The target here is a bacterial protein annotated as a plasmid pRiA4b Orf3-like domain-containing protein, and the sequence used may be just one domain of it.

Target sequence: MIVTLKIKLGTYWSCDIELEDSSTLEDVHFAIQRAVDFDNDHLYEFFVSRTERSRDRTVYDDENGKLFDTVIRDIFPLDRDRRLFYLFDYGDSWIFCVSRTRKSPHEAIDGIKYPRVVKETGERPIQYDFEDEDEYDDEQEED

The binder is a minibinder of 69 residues, folded as three helices.

Starting design: SQEEREELRFEGRELKESNPEYRRALKRIKKEHRRRLKAYGGNISRKDLRRLDEEQMEEVEELTRRFLQ

Co-folded model of the target and the binder:
């Protein structure tokens, strides 16, 4: 069944992604990376908690292997006070909130590829916001 | 500890929003990390990617500690 997830970054960007409810957390990671136009070049994790800062959390990461066998139909619905967060790049700390929309599940439509973005609001963040001069400085400076 | 690491991540995110000097220093760390990634030419193994990410994370944690002094 196809479900719709909403992916939010802060208050300034969001998108809605349709995907199979059998999608793994790794599949969701790939879908988010493509939607936000990041390079998929860092480690990541998901966690379920009250807030982004809450220490009481259930973690799904590379080390515990749960990224690869946890499917979104087994995560949602969450308890009312819990949310799913997606942390990409432990150094730069991009944290997205992932929620299930109220759109009813439906069968995959023939000829449609999933996952797919069906709504986008706001301005996409830039993963590597290096101005021209920073790049020129690297090229012009001696080693 | 894992708790210290998570706290530093939160503090770093706050500093990124409020401190221009921290943002400039962070940008330099990110730029070097991206250069190291590019040196692999798209052939980076998962083991090497993990090592680079862990090294960057440690650099950012140390930067954050300096700004919290």

All the structures and binding outcomes described below came from a structure prediction model, and none were measured in a laboratory.

In the starting model, all three helices touched the target. Helix 1 laid a row of side chains along one edge: E7 paired with the target's R53 and R55, R13 with its E52, and K16 with its D92. Helix 2 crossed the middle, where K27, K30, K31 and R34 lay against the target's aromatic residues Y128 and F130, and K30 also formed a salt bridge with D92. Helix 3 covered the other side. There R46 and R50 both paired with the target's D62, while D53 hydrogen-bonded to H42 and to the backbone of L43. The target's surface thus offered many acidic residues, a few aromatic ones, and a small basic patch at R53, R55 and R57.

Each mutant below was built on the parent sequence, meaning the best design so far, and compared with it.

## Mutant 1: E7Q + R46N

This double mutant was predicted to weaken binding, so the parent sequence stayed as it was. In the parent, binder residue E7 on helix 1 formed salt bridges with the target's R53 and R55, and R46 at the start of helix 3 formed one with the target's D62. Both replacements were neutral, and neither Q7 nor N46 kept a steady contact with the target. K27 did gain a hydrogen bond to the backbone of D129. The likely reason for the weaker prediction is the loss of charge pairing at both ends of the interface, though the two mutations were not tested apart.

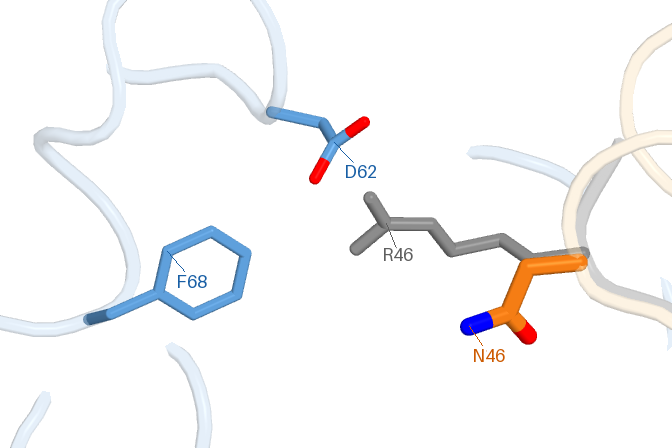
Close-up of R46N, with the old side chain in gray, the new one in orange, and target residues D62 and F68 in blue. Throughout, dashed lines are the polar contacts of just the one model drawn; the text counts only contacts that most of the models share.

## Mutant 2: K30Y

K30Y was predicted to weaken binding severely, and it was not carried forward. K30 sat in the middle of helix 2, where it touched the target's D92, Y128 and F130, formed a salt bridge with D92, and hydrogen-bonded to the backbone of Q127. With tyrosine there, the model no longer placed the binder with confidence, so no new contacts can be read from it. Tyrosine cannot replace lysine's positive charge beside D92, which may have contributed, but this mutant alone does not show whether tyrosine is unsuited to the site or only to this version of the binder.

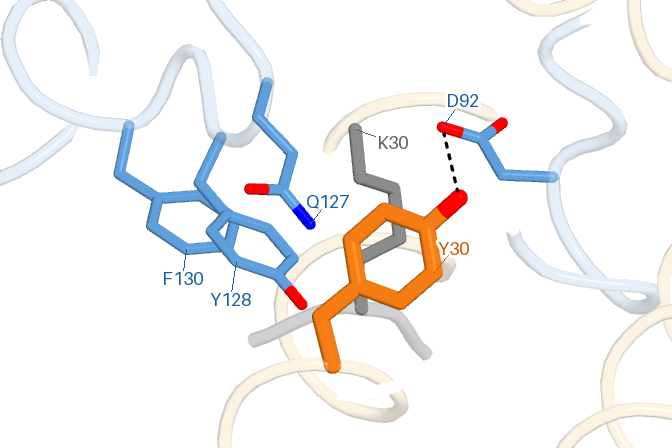
Close-up of K30Y, with target residues D92, Q127, Y128 and F130.

## Mutant 3: K30M

At the same position, methionine was also predicted to diminish binding, by a plain but smaller margin, and the parent was kept. M30 still lay against the target's D92, Y128 and F130, just as K30 had. What disappeared were the salt bridge with D92 and the hydrogen bond to the backbone of Q127. Methionine is about as long as lysine but has no charge, so the comparison suggests that greasy contact alone did not make up for the lost polar interactions.

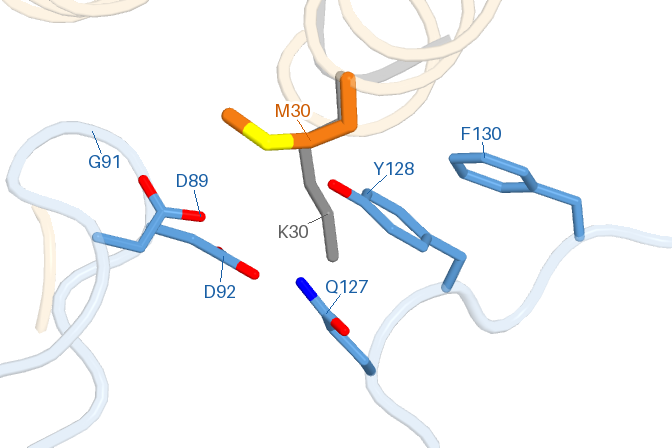
Close-up of K30M, with target residues D89, G91, D92, Q127, Y128 and F130.

## Mutant 4: E3W + E11Q + D53W

This triple mutant was predicted to weaken binding by a large margin, and the parent sequence remained unchanged. Two of the mutations fell on helix 1, where E3 only grazed the target's R55 and E11 only grazed R53. The third removed D53 on helix 3, which hydrogen-bonded to the target's H42 and to the backbone of L43 while resting against both. The model gave no reliable placement for the mutant. Bulky, mostly nonpolar tryptophan is a poor substitute for a small acidic residue with two hydrogen bonds, so D53W is a reasonable suspect, but the three changes cannot be separated.

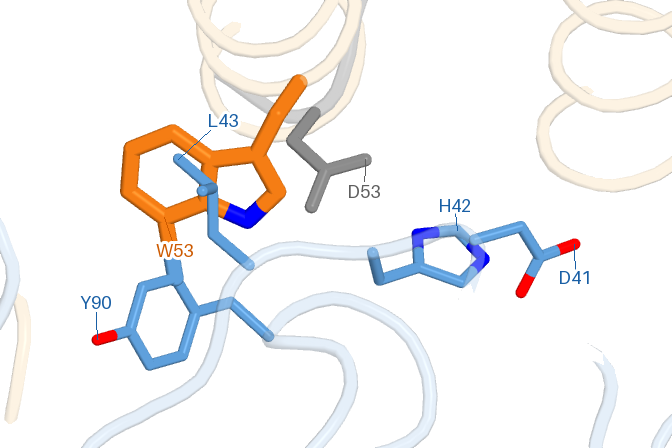
Close-up of D53W, with target residues D41, H42, L43 and Y90.

## Mutant 5: L26F + K27Q + H33F

This trio, all on helix 2, was predicted to strengthen binding, and it became the new parent sequence. L26 had merely brushed the target's D92, whereas F26 rested firmly against it. K27 had lain against F130; Q27 made only light contact with D129, F130 and E131. H33 had touched the target's H42, and F33 did the same. Elsewhere, E3 gained a salt bridge with R55 and L49 settled against D41, while R13 lost its contact with I95. The larger aromatic surface at positions 26 and 33 may have helped, but the combined test does not say which mutation mattered.

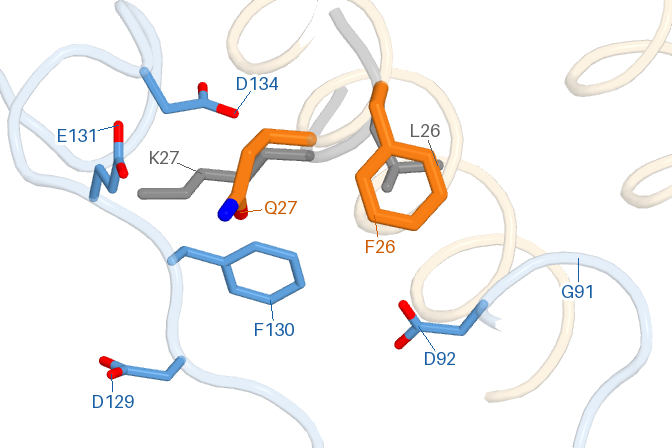
Close-up of K27Q and L26F, with target residues G91, D92, D129, F130, E131 and D134.

## Mutant 6: K31G + R34G

Replacing both residues with glycine was predicted to weaken binding drastically, and the parent was retained. In helix 2, K31 lay against the target's F130, and R34 lay against both Y128 and F130. Glycine has no side chain to cover those rings, and it also tends to loosen a helix. Either effect could explain why the model lost a confident placement, and the pair does not show which position was more sensitive.

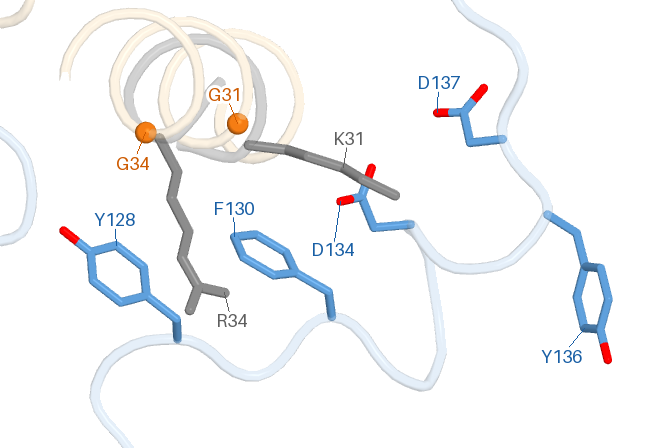
Close-up of K31G and R34G, with target residues Y128, F130, D134, Y136 and D137.

## Mutant 7: L37A

L37A was predicted to leave binding essentially unchanged, and the parent sequence was kept. L37, near the end of helix 2, rested against the target's D41. The shorter alanine lost that contact, and R34 also lost its contact with F130. A greasy side chain beside an acidic one is not a strong pairing, which may be why trimming it cost so little in the prediction.

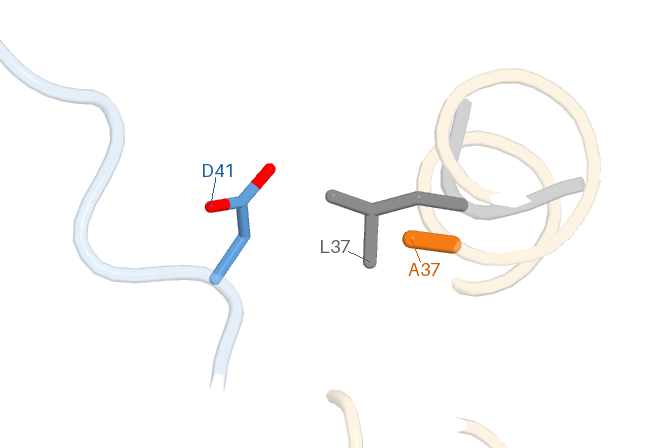
Close-up of L37A, with target residue D41.

## Mutant 8: R34K + L49I

This pair was also predicted to make no real difference to binding, so it was not adopted. K34 kept the positive charge of R34 and its contact with the target's Y128. It formed salt bridges with D39 and D41 but gave up the contact with F130. On helix 3, I49 touched D41 and H42 only lightly, where L49 had rested against D41, while F33 moved into contact with D41. Keeping a positive charge at position 34 probably helped preserve the predicted binding.

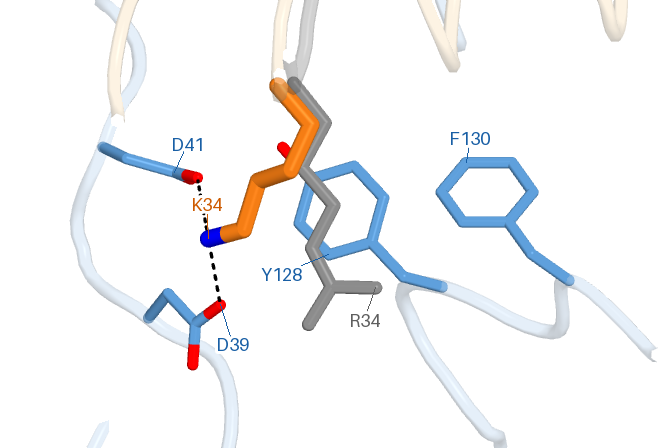
Close-up of R34K, with target residues D39, D41, Y128 and F130.

## Mutant 9: F10R + D53Q

This double mutant was predicted to diminish binding, and the parent stayed in place. On helix 1, F10 had lain against the target's E52 and R53; R10 kept only R53 and brought its positive charge close to R55 and R57. On helix 3, Q53 kept the hydrogen bond to the backbone of L43 but lost the one to H42, although it moved away from an acidic neighbor, D89, and touched Y90. Among other shifts, R34 gained a salt bridge with D39, while the E3–R55 and R13–E52 salt bridges were lost. Those lost polar links are the likeliest cause, though the share of each mutation is unknown.

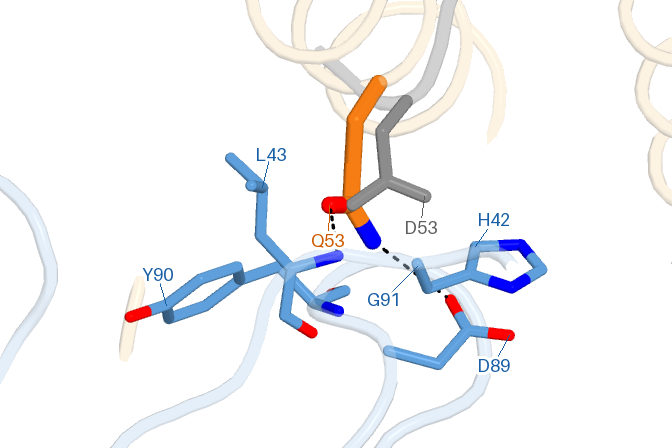
Close-up of D53Q, with target residues H42, L43, D89, Y90 and G91.

## Mutant 10: Q27K

Q27K, which restored the lysine of the starting design, was predicted to have no appreciable effect on binding, and Q27 stayed. Q27 had touched the target's D129, F130 and E131 lightly, while K27 formed a hydrogen bond to the backbone of D129. L49 shifted from D41 to L43. Since putting lysine back cost nothing, the earlier predicted gain from the helix 2 trio probably owed more to L26F, H33F or both than to K27Q.

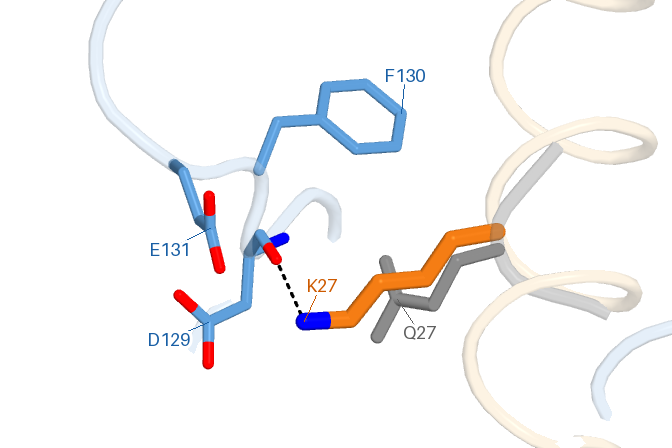
Close-up of Q27K, with target residues D129, F130 and E131.

## Mutant 11: L37V

With valine at position 37, predicted binding was again about the same, and the parent sequence did not change. As with alanine, the contact with the target's D41 disappeared, and so did R34's contact with F130. Valine is smaller than leucine and equally nonpolar, and the result suggests that this spot near the end of helix 2 does not depend on leucine's full size.

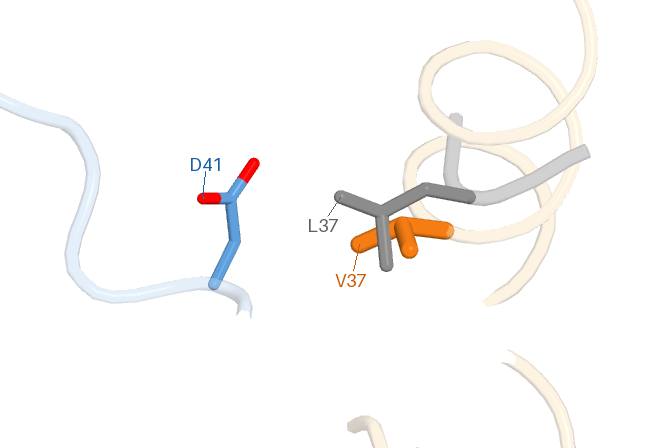
Close-up of L37V, with target residue D41.

## Mutant 12: K30Y + Q56K

This double mutant was predicted to boost binding, and it became the new parent sequence. Y30 reached across the target's H42, D89, G91, D92, Y128 and F130, hydrogen-bonding to D89 and to the backbone of D92. On helix 3, Q56 had only skimmed the target, while K56 formed a salt bridge with D89 and a hydrogen bond to H42. R46 also gained a salt bridge with E26, though K16 lost its hydrogen bond to the backbone of D92. K30Y had failed badly in the starting design, so its setting evidently matters. K56 may supply some of the positive charge that was lost with K30, but the contacts don't prove it.

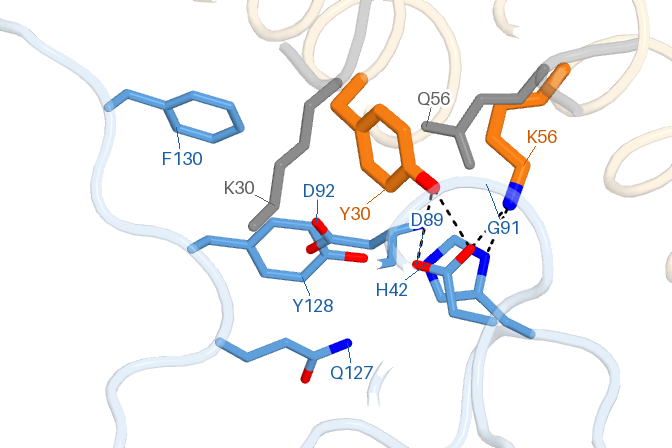
Close-up of K30Y and Q56K, with target residues H42, D89, G91, D92, Q127, Y128 and F130.

## Mutant 13: Y30M + L37V

This pair was predicted to weaken binding greatly, and the parent was kept. M30 touched only the target's F130, losing both of Y30's hydrogen bonds and most of its broad contact. V37 again lost D41. K16 regained its hydrogen bond to the backbone of D92 and L49 its contact with D41, but these did not compensate. Because L37V alone had been neutral in the previous parent, Y30M probably accounts for most of the predicted loss: methionine offers neither an aromatic ring nor a hydroxyl.

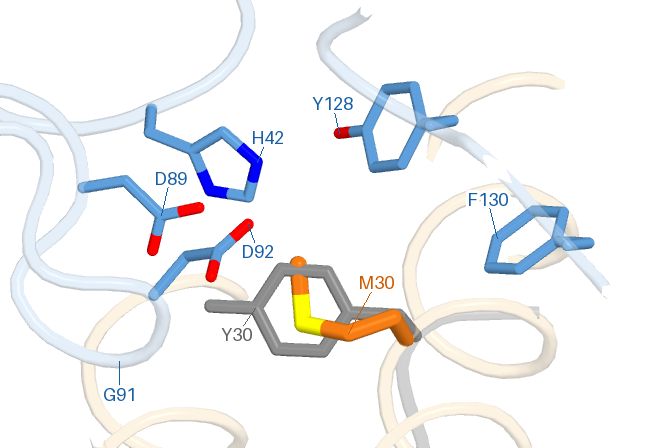
Close-up of Y30M, with target residues H42, D89, G91, D92, Y128 and F130.

## Mutant 14: K31Q + R50Y

The combination was predicted to weaken binding, and neither mutation was carried forward. Q31 still lay against the target's F130, as K31 had. On helix 3, Y50 stayed against L43 and touched D62, but the salt bridge between R50 and D62 was gone. Q27 also lost its hydrogen bonds to the backbones of D129 and E131. The missing charge pair at D62 is a plausible reason, although K31Q also removed a positive charge from a strongly acidic neighborhood.

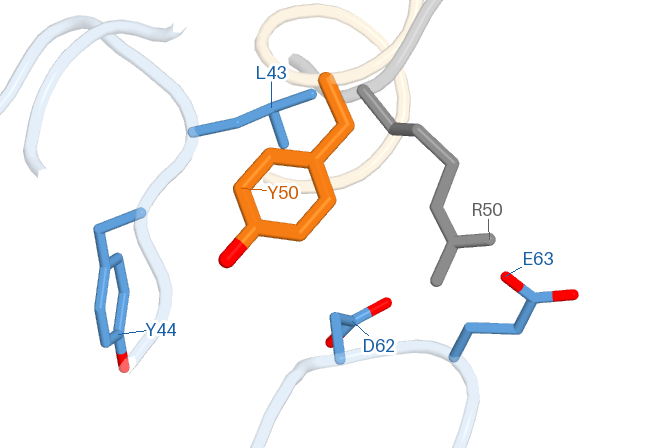
Close-up of R50Y, with target residues L43, Y44, D62 and E63.

## Mutant 15: R9N + R34F

This mutant was predicted to weaken binding severely, and the parent sequence stood. R9 on helix 1 had rested against the target's Y90. R34 on helix 2 had lain against Y128 and F130 while forming a salt bridge with D39. The model could not place the mutant reliably. Phenylalanine could in principle meet the aromatic pair, but it cannot pair with D39, so the loss of charge at position 34 may have mattered. R9N may have contributed too.

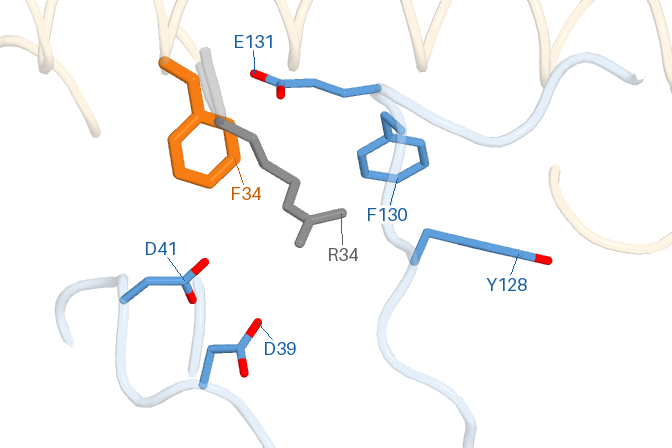
Close-up of R34F, with target residues D39, D41, Y128, F130 and E131.

## Mutant 16: Q27K

Tested again in the newer parent, Q27K was once more predicted to leave binding about where it was, and glutamine was kept. Q27 now hydrogen-bonded to the backbones of the target's D129 and E131 and rested against F130. K27 kept F130 and reached D134, but R23 lost its salt bridge with E131. The new contact and the lost ones seem to have roughly balanced out.

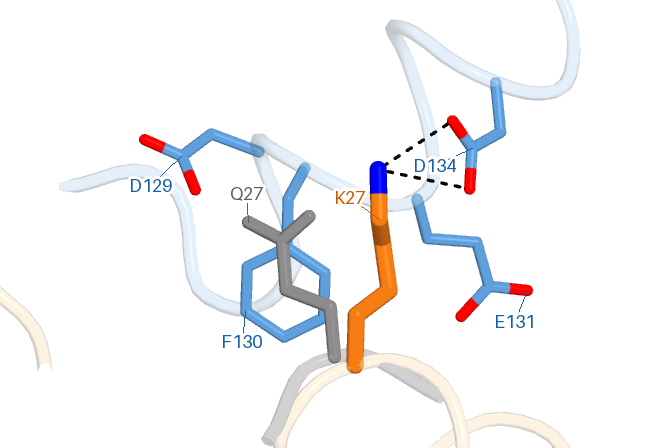
Close-up of Q27K, with target residues D129, F130, E131 and D134.

## Mutant 17: E6R

E6R was predicted to strengthen binding, and it was carried into the parent sequence. On helix 1, E6 had made only faint contact with the target's R55 and R57. R6 rested against R57, even though that brought two positive charges close together. By charge alone, glutamate would seem the better neighbor for this basic patch, so the contacts do not really explain the gain. The longer arginine side chain may simply cover more of the surface.

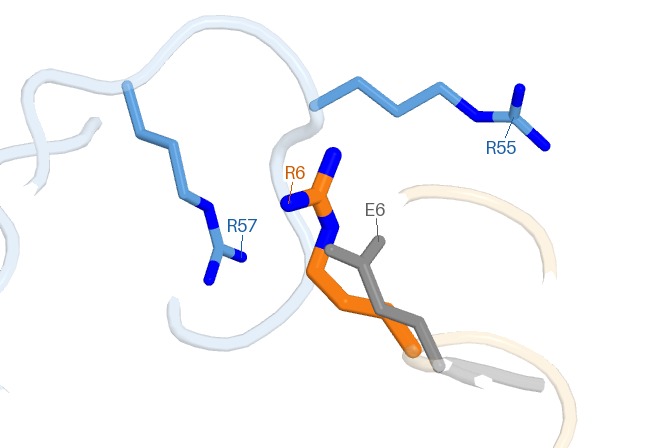
Close-up of E6R, with target residues R55 and R57.

## The final design

The best design carried L26F, K27Q, K30Y, H33F, Q56K and E6R, and it was predicted to bind far more strongly than the starting design.

Final design: SQEERRELRFEGRELKESNPEYRRAFQRIYKEFRRRLKAYGGNISRKDLRRLDEEKMEEVEELTRRFLQ

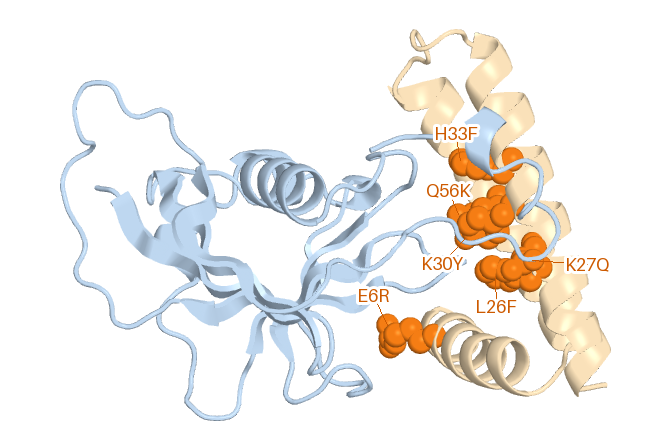
The whole final complex, with the target in pale blue, the binder in pale orange, and the side chains that differ from the start shown as orange spheres.

## What this target wants from a binder

The predictions favor a binder whose middle helix covers the target's Y128 and F130 while its polar groups answer the acidic residues around them. Position 30 is the clearest case. Tyrosine served best there, with its ring against the aromatic pair and hydrogen bonds to D89 and D92, but only in the later background, together with K56; in the starting design it failed. Methionine did poorly in both settings.

Position 34 appears to want a long, positively charged side chain. Lysine held up there, while glycine and phenylalanine accompanied large predicted losses, each alongside a second mutation. Phenylalanines at 26 and 33 came in with a predicted gain, though their separate shares are unknown.

On helix 3, the predictions favor keeping arginine at 46 and 50, facing the acidic E26 and D62, and aspartate at 53, hydrogen-bonded to H42 and L43. Every replacement tried at these three positions came with a predicted loss, always in combination with other changes. Lysine at 56, which pairs with D89, arrived together with Y30 and shares its credit.

Helix 1 is harder to read. Arginine at 6 was predicted to help despite facing R57, whereas arginine at 10, tested with D53Q, was not, so charge alone is a poor guide near that basic patch. Some positions are forgiving: 37 accepted leucine, alanine or valine, and 27 accepted lysine or glutamine.

What to avoid, on this evidence, is trading away charged or hydrogen-bonding side chains that face the target's acidic residues for purely greasy ones, putting glycine in the middle helix, and judging a mutation from a single background.